Side-chain swaps in a minibinder directed at an Enterobacteriaceae prophage protein

The target is a prophage protein from Enterobacteriaceae, or possibly one domain of it.

Target sequence: MCNKTTPDAAEEAMQILIRALVDVTHMVEIMERKSQSEHEKRKLKTIKIIAKNSLIKVTDILNEDIKRIREKICDA

Starting binder sequence: SKIEELLEYLRRARNGDASLEDIKEFVRSLGIRDDRLVSQIAFAFLIQYQILARILGEEEARRIQEARLRELLA

Predicted structure:
Amino acid sequence: MCNKTTPDAAEEAMQILIRALVDVTHMVEIMERKSQSEHEKRKLKTIKIIAKNSLIKVTDILNEDIKRIREKICDA
Amino acid sequence: SKIEELLEYLRRARNGDASLEDIKEFVRSLGIRDDRLVSQIAFAFLIQYQILARILGEEEARRIQEARLRELLA
């Protein structure tokens, strides 16, 4: 009786998306450093902020999930 | 302290010197016995730290993670 869930699949999917955003952040940082256009640098900085803010929100969600699990254990 | 121990495991795991299983064992040492919850918590700790360290650097990541752990374990 093996009741499979999808935590490994969800964890794998999350890791793929996180790696993609980290890679986007890195690529944008390289492009920003090489650019000689202030207009282009502003666009690149905006993209970098969007990616970093999304990643920080992921850490907030993960921390809230831990808190919710802790509350279940403490109530038991 | 347990917080310092976990932070060191997280730093080592990021550098390839420790594994998710090391973090799971730490989570079990906190009295959590459900394997599914152990995995969820260990994964969340590891991924949080990896993200924070990449974006903000090791010093800031450690400070944020420590603060979150102190709130969690208080």

All structures and outcomes described here are computed predictions, and no binding has been measured.

(1) The starting binder serves as the initial reference, and the first design makes the swaps Ile51Val and Leu72Val in it. Ile51, on the binder's third helix, rests against target Ile18, Leu55, Val58 and Thr59. Leu72, on the fourth, meets target Ile66, Lys67 and Arg70, and its backbone hydrogen-bonds to that arginine. The pair is expected to hurt greatly, and is dropped. The complex can no longer be placed reliably, perhaps because valine is too short to fill one or both sites.

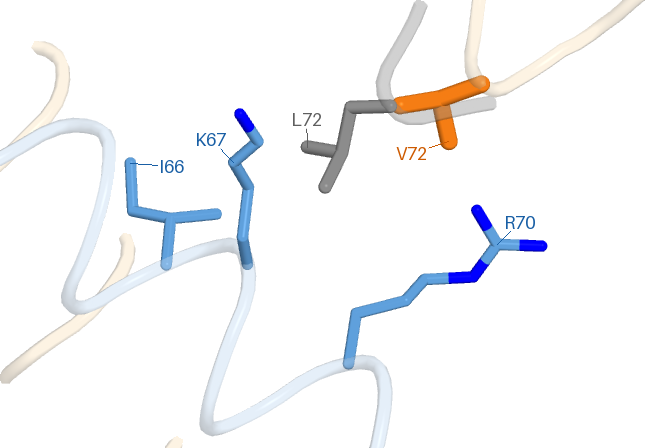
Leu72Val overlaid on the earlier pose beside target Ile66, Lys67 and Arg70, with the old side chain gray, the new one orange and target residues blue. Each close-up shows one of several predicted models, with close polar atoms joined by dashes; only those that persist from model to model count as bonds in the text.

(2) Ile47Phe and Leu72Phe introduce aromatic rings. Ile47, on the third helix, touches target Gln15 and Leu62, while Leu72 lies over target Ile66, Lys67 and Arg70. The expected effect is neutral, so the reference stands. Phe47 keeps Gln15 and exchanges Leu62 for target Ile18, Phe72 loses Lys67 but retains the other contacts, and binder Ile55 gains target Ile56. Both sites seem to have room for a ring, with gains and losses roughly balancing.

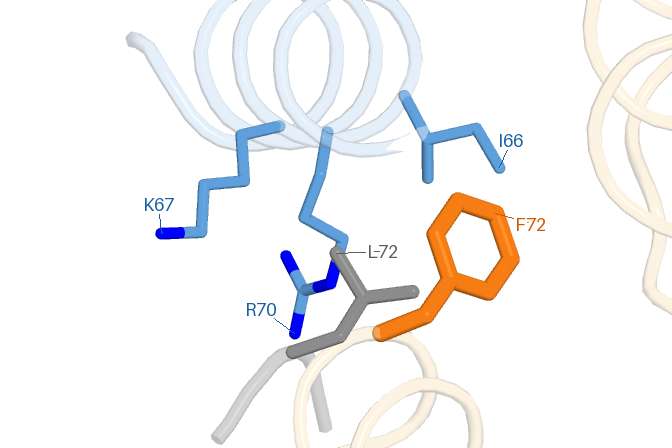
Leu72Phe beside target Ile66, Lys67 and Arg70.

(3) Ser39Ala and Ile41Leu both fall on the third helix, where Ser39 only grazes target Glu11 and Ile41 leans on target Ile66 and Ile69. Mild as they look, the swaps are expected to hurt severely and are not kept. No dependable binding geometry emerges. Leucine branches differently from isoleucine and may fit poorly here, although the old contacts hardly explain so large a loss.

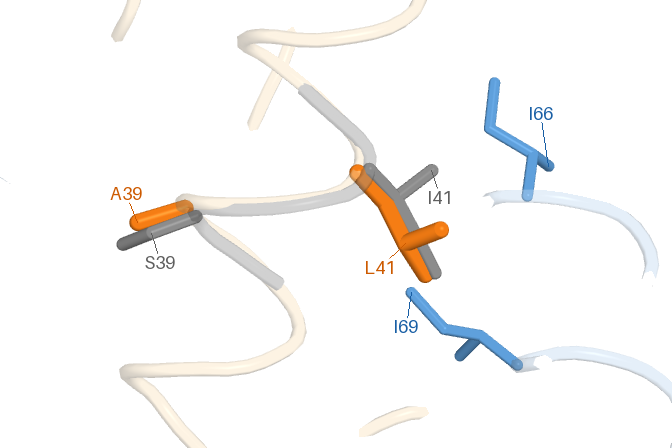
Ile41Leu and Ser39Ala overlaid on the earlier pose, with target Ile66 and Ile69.

(4) Glu71Thr and Leu72Ser alter neighbors on the fourth helix. Glu71 forms a salt bridge with target Lys67, and Leu72 covers target Ile66 and the long side chains of Lys67 and Arg70. This design is expected to hurt badly and is set aside, its position on the target uncertain. Threonine cannot form the salt bridge, and a small, polar serine probably leaves the hydrophobic surface uncovered.

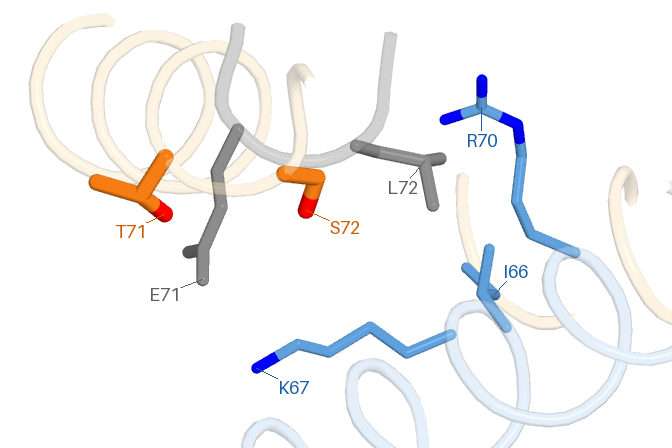
Leu72Ser and Glu71Thr overlaid on the earlier pose, with target Ile66, Lys67 and Arg70.

(5) The swaps here are Ala44Val and Glu71Arg. Ala44, on the third helix, sits against target Leu62 and Ile66, and Glu71 pairs with target Lys67. Together they are expected to hurt a great deal, leaving the reference unchanged. The prediction finds no convincing arrangement of the chains. Valine may crowd a space suited to a methyl group, and arginine brings a positive charge next to the lysine; either could be responsible.

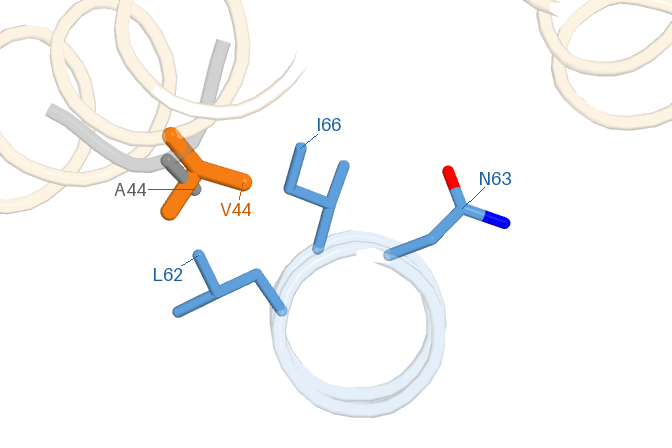
Ala44Val beside target Leu62, Asn63 and Ile66.

(6) Phe43Met is combined with Arg68Gly. Phe43, on the third helix, lies along target Glu11, Met14 and Gln15. Arg68, on the fourth, hydrogen-bonds to the side chain and backbone of target Thr59, forms a salt bridge with Asp60 and touches Asn63. The combination is expected to hurt heavily and is discarded. With no trustworthy complex to inspect, glycine is the likelier suspect, since it removes that polar network and tends to destabilize helices.

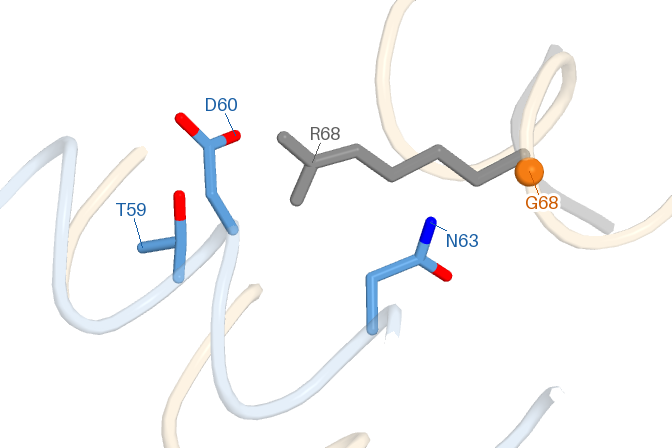
Arg68Gly overlaid on the earlier pose, with target Thr59, Asp60 and Asn63.

(7) Leu52Glu and Ala74Lys each add a charge. Leu52, on the third helix, contacts target Thr59, whereas the terminal Ala74 only brushes target Arg70. They are expected to hurt markedly, and neither is retained. The binding mode becomes uncertain. Glutamate may be costly to shield from water near the target's Thr59 and acidic Asp60, while lysine could be repelled by Arg70.

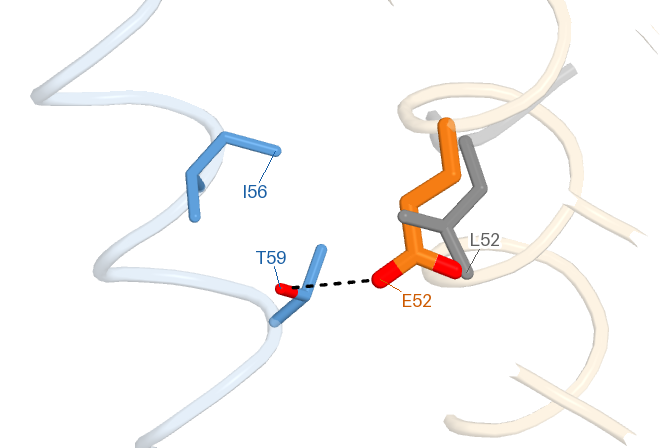
Leu52Glu beside target Ile56 and Thr59.

(8) Ser39Arg and Leu73Asn change the margins of the interface. Ser39 has only a glancing contact with target Glu11, as does Leu73, on the fourth helix, with target Arg70. The swaps are expected to hurt severely and go no further. No reliable complex is predicted, which such faint contacts do not explain. One possibility is that Leu73 supports the binder's own fold.

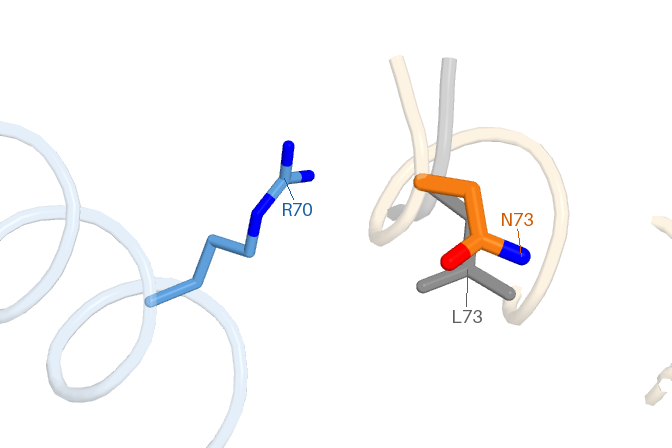
Leu73Asn overlaid on the earlier pose, with target Arg70.

(9) Gln40Phe and Gln48Val make the third helix more hydrophobic. Gln40 touches target Ile69, and Gln48 stretches across target Thr59, Leu62 and Asn63. This change is expected to hurt greatly, so the reference remains. The binder has no well-defined place on the target. Valine lacks the reach and polarity that may suit the surface around Asn63, though the ring at position 40 could also contribute.

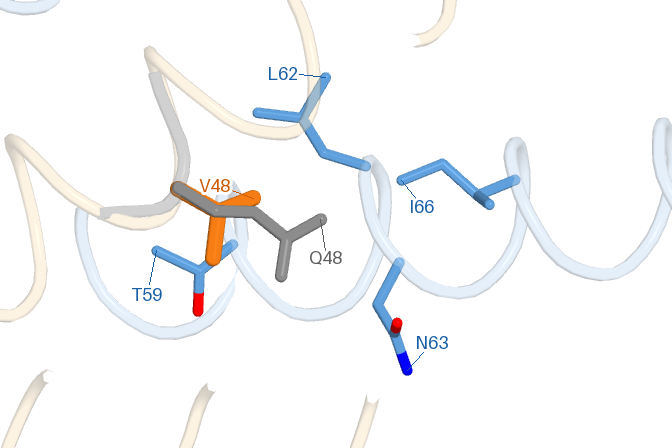
Gln48Val overlaid on the earlier pose, with target Thr59, Leu62, Asn63 and Ile66.

(10) Ile41Phe enlarges the side chain facing target Ile66 and Ile69, while Gln48Leu replaces the amide beside target Thr59, Leu62 and Asn63. The pair is expected to hurt badly and is abandoned. Again the docking is unresolved. Both nonpolar replacements of Gln48 accompany large losses, suggesting that its amide matters, but neither is tested alone.

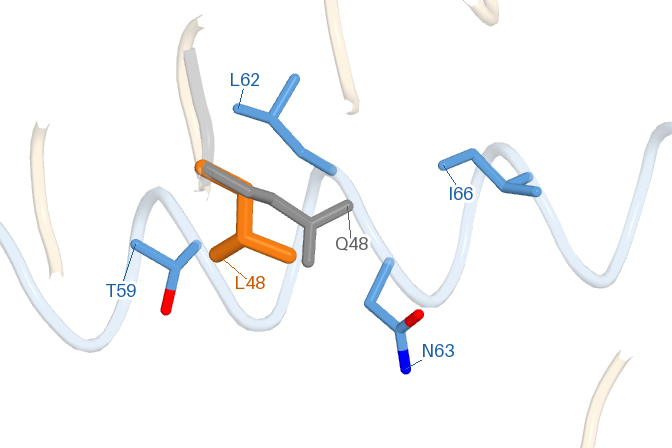
Gln48Leu overlaid on the earlier pose, with target Thr59, Leu62, Asn63 and Ile66.

(11) Arg36Gln and Ile47Val shorten side chains on the third helix. Arg36 has no persistent partner on the target, and Ile47 meets target Gln15 and Leu62. The design is expected to hurt, plainly though less than the earlier losses, and is not adopted. Its placement is also unreliable. Since phenylalanine appears tolerated at position 47, valine may simply reach too little of the target.

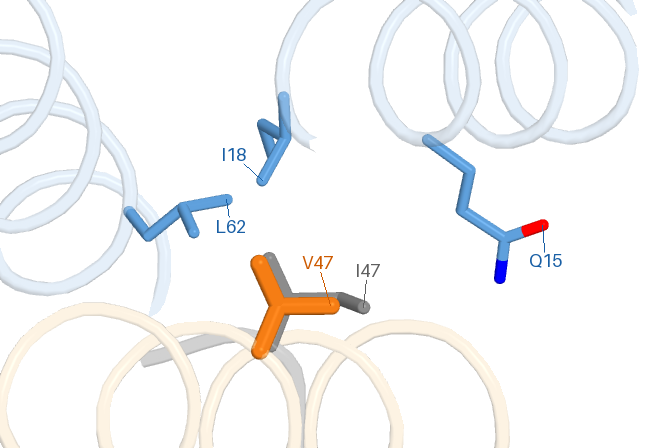
Ile47Val beside target Gln15, Ile18 and Leu62.

(12) Arg54Phe and Ile55Val lie toward the end of the third helix. Arg54 touches target Val22 and forms a salt bridge with Glu29, while binder Ile55 meets target Lys52 and Leu55. These swaps are expected to help, and the design becomes the reference. Phe54 gives up the salt bridge but spreads over target Val22, Thr25, His26 and Leu55. Val55 keeps the old contacts and adds target Ile56, which binder Leu56 now also reaches. Broader nonpolar packing probably outweighs the lost charge pair, although the credit cannot be divided between the swaps.

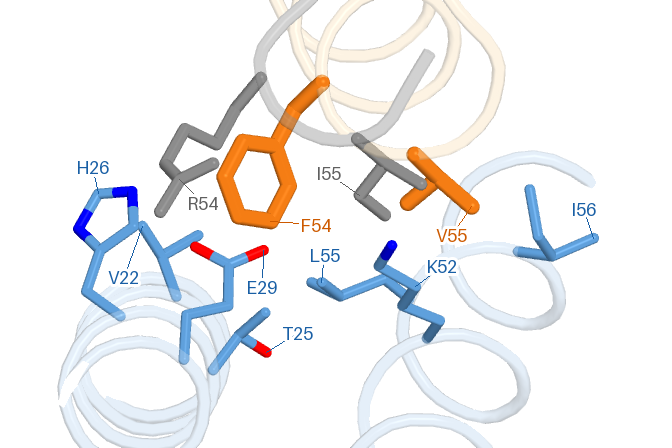
Arg54Phe and Ile55Val among target Val22, Thr25, His26, Glu29, Lys52, Leu55 and Ile56.

(13) Gln40Arg and Ile47Met are made in this new reference, where Gln40 touches target Ile69 and Ile47 touches target Leu62. The pair is expected to help, and both are carried forward in an updated reference. Arg40 keeps Ile69 and adds a salt bridge to target Asp65, while Met47 shifts toward target Ile18. Arginine plausibly suits this spot because its stem can cover a hydrophobic residue as its tip reaches an acid, and flexible methionine may settle more easily between the target's helices.

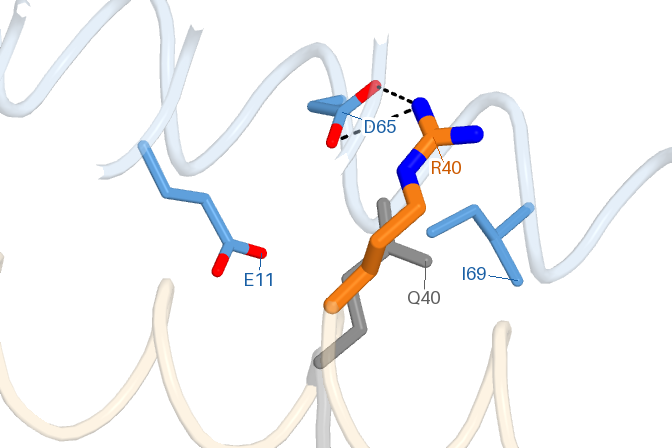
Gln40Arg beside target Glu11, Asp65 and Ile69.

(14) Phe43Ser removes the ring lying along target Glu11, Met14 and Gln15, and Glu71Ala removes the salt bridge to target Lys67. Little difference is expected, and the reference is kept. Ser43 hydrogen-bonds to Glu11, Ala71 makes no lasting contact, and binder Met47 moves from target Ile18 to Gln15. Neither the ring nor the salt bridge seems essential, although the new hydrogen bond may be offsetting their loss.

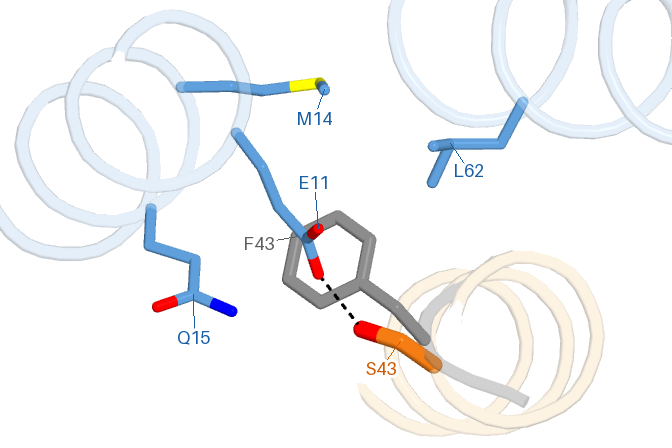
Phe43Ser beside target Glu11, Met14, Gln15 and Leu62.

(15) Phe54Leu and Val55Asp revisit the end of the third helix. Phe54 covers target Val22, Thr25, His26 and Leu55, and Val55 nestles against target Lys52, Leu55 and Ile56. The design is expected to hurt severely and is dropped. No credible complex remains. Despite the nearby lysine, aspartate probably suits this largely hydrophobic patch poorly, and leucine offers less surface than the ring.

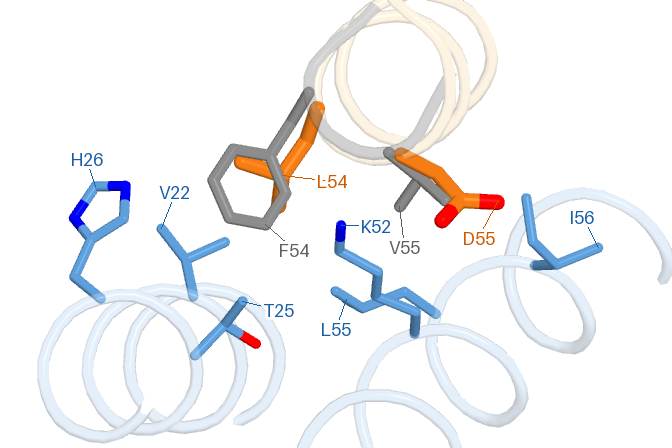
Phe54Leu and Val55Asp overlaid on the earlier pose, with target Val22, Thr25, His26, Lys52, Leu55 and Ile56.

(16) Ile41Trp is paired with Arg68Met. In the reference, Ile41 touches target Ile69, and Arg68 engages target Thr59, Asp60 and Asn63. The swaps are expected to hurt, and are not kept. Trp41 contacts target Ile66, Ile69 and Arg70 and hydrogen-bonds to the Ile66 backbone, but Met68 has no stable partner. Binder Gln48 trades target Asn63 for a hydrogen bond to the Thr59 backbone, and binder Leu56 loses target Ile56. The missing arginine network likely costs more than the tryptophan adds.

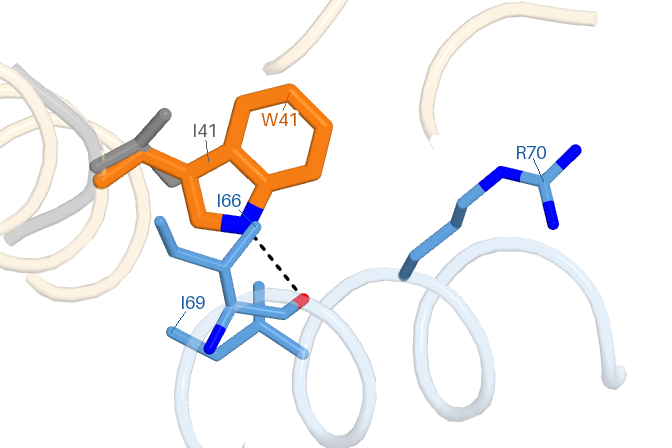
Ile41Trp beside target Ile66, Ile69 and Arg70.

(17) Arg36Leu and Ala74Gly affect peripheral positions. Arg36 now touches target Asn3, and Ala74 skims target Arg70. The design is expected neither to help nor to hurt, so the reference holds. Neither new residue maintains contact with the target, suggesting that the original contacts contribute little.

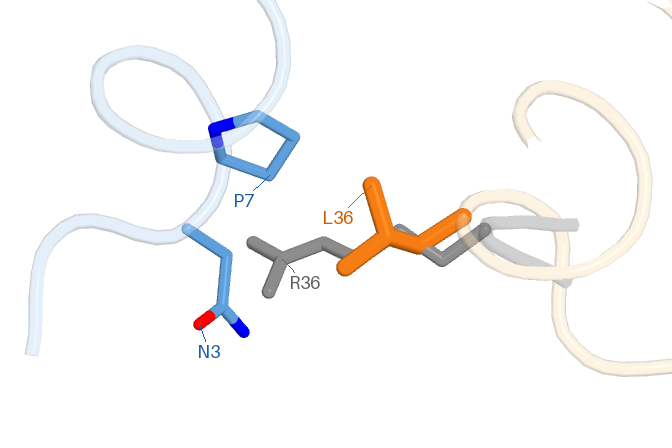
Arg36Leu with target Asn3 and Pro7.

(18) Phe43Lys is combined with Leu72Phe. Phe43 lies along target Glu11, Met14 and Gln15, and Leu72 against target Ile66, Lys67 and Arg70. This design is expected to help, and replaces the reference. Lys43 rests against Glu11 and forms a salt bridge with it, while Phe72 keeps Ile66 and Arg70, including the backbone hydrogen bond. Binder Met47 gains target Met14, and binder Glu71 now also lies against Lys67. Because Leu72Phe earlier appears in a neutral design, the new charge pair is an attractive explanation, but the swap is never isolated.

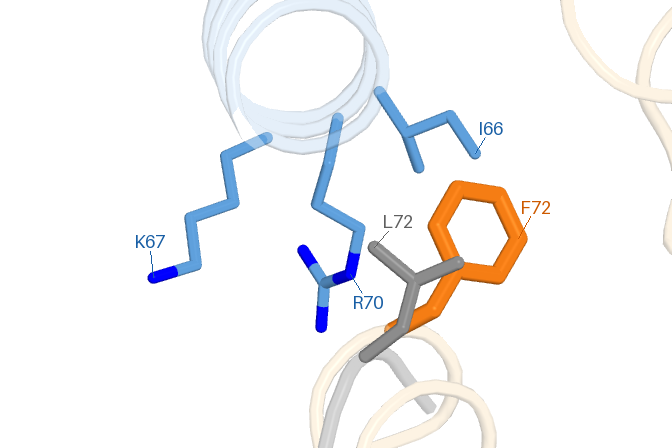
Leu72Phe in design 18, beside target Ile66, Lys67 and Arg70.

Design 18 is the best overall, carrying Gln40Arg, Phe43Lys, Ile47Met, Arg54Phe, Ile55Val and Leu72Phe. Its interface is predicted with confidence, and it is expected to bind far better than the starting design.

Final binder sequence: SKIEELLEYLRRARNGDASLEDIKEFVRSLGIRDDRLVSRIAKAFLMQYQILAFVLGEEEARRIQEARLREFLA

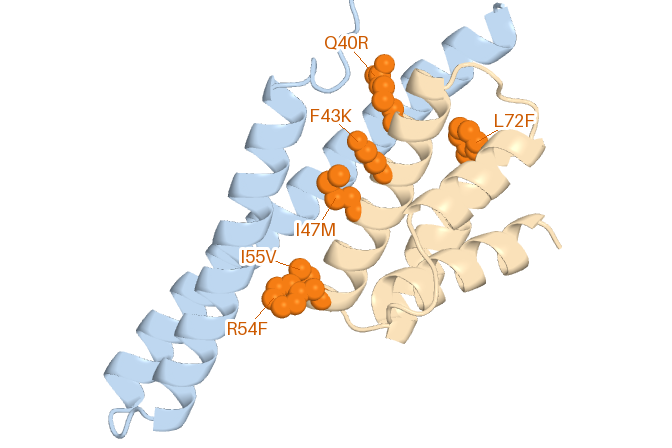
The final complex, with the target pale blue, the binder pale orange and the side chains that differ from the start shown as orange spheres.

The predictions favor a binder that lays a mostly hydrophobic helix along target Ile18, Leu55, Val58, Thr59, Leu62, Ile66 and Ile69. On the binder, this means keeping Ile41, a small Ala44, Ile51 and Leu52, with a long, flexible methionine at 47. At one end, they favor an aromatic ring at 54 against target Val22, Thr25 and His26, and a compact nonpolar residue at 55. At the other, they favor a large hydrophobic residue at 72 over target Ile66 and Arg70.

Around this core, the favored designs meet the target's acids with positive side chains: binder Arg40 to Asp65, Lys43 to Glu11, and Arg68 to Asp60, with Arg68 also hydrogen-bonding to target Thr59. They retain binder Gln48 beside target Asn63, whereas binder positions 36, 71 and 74 appear more tolerant.

The predictions argue against shortening the hydrophobic residues at binder positions 47, 51 and 72, enlarging Ala44, placing acids at 52 or 55, and removing the polar groups of Gln48 or Arg68. Because every design changes two residues, each of these preferences remains an inference.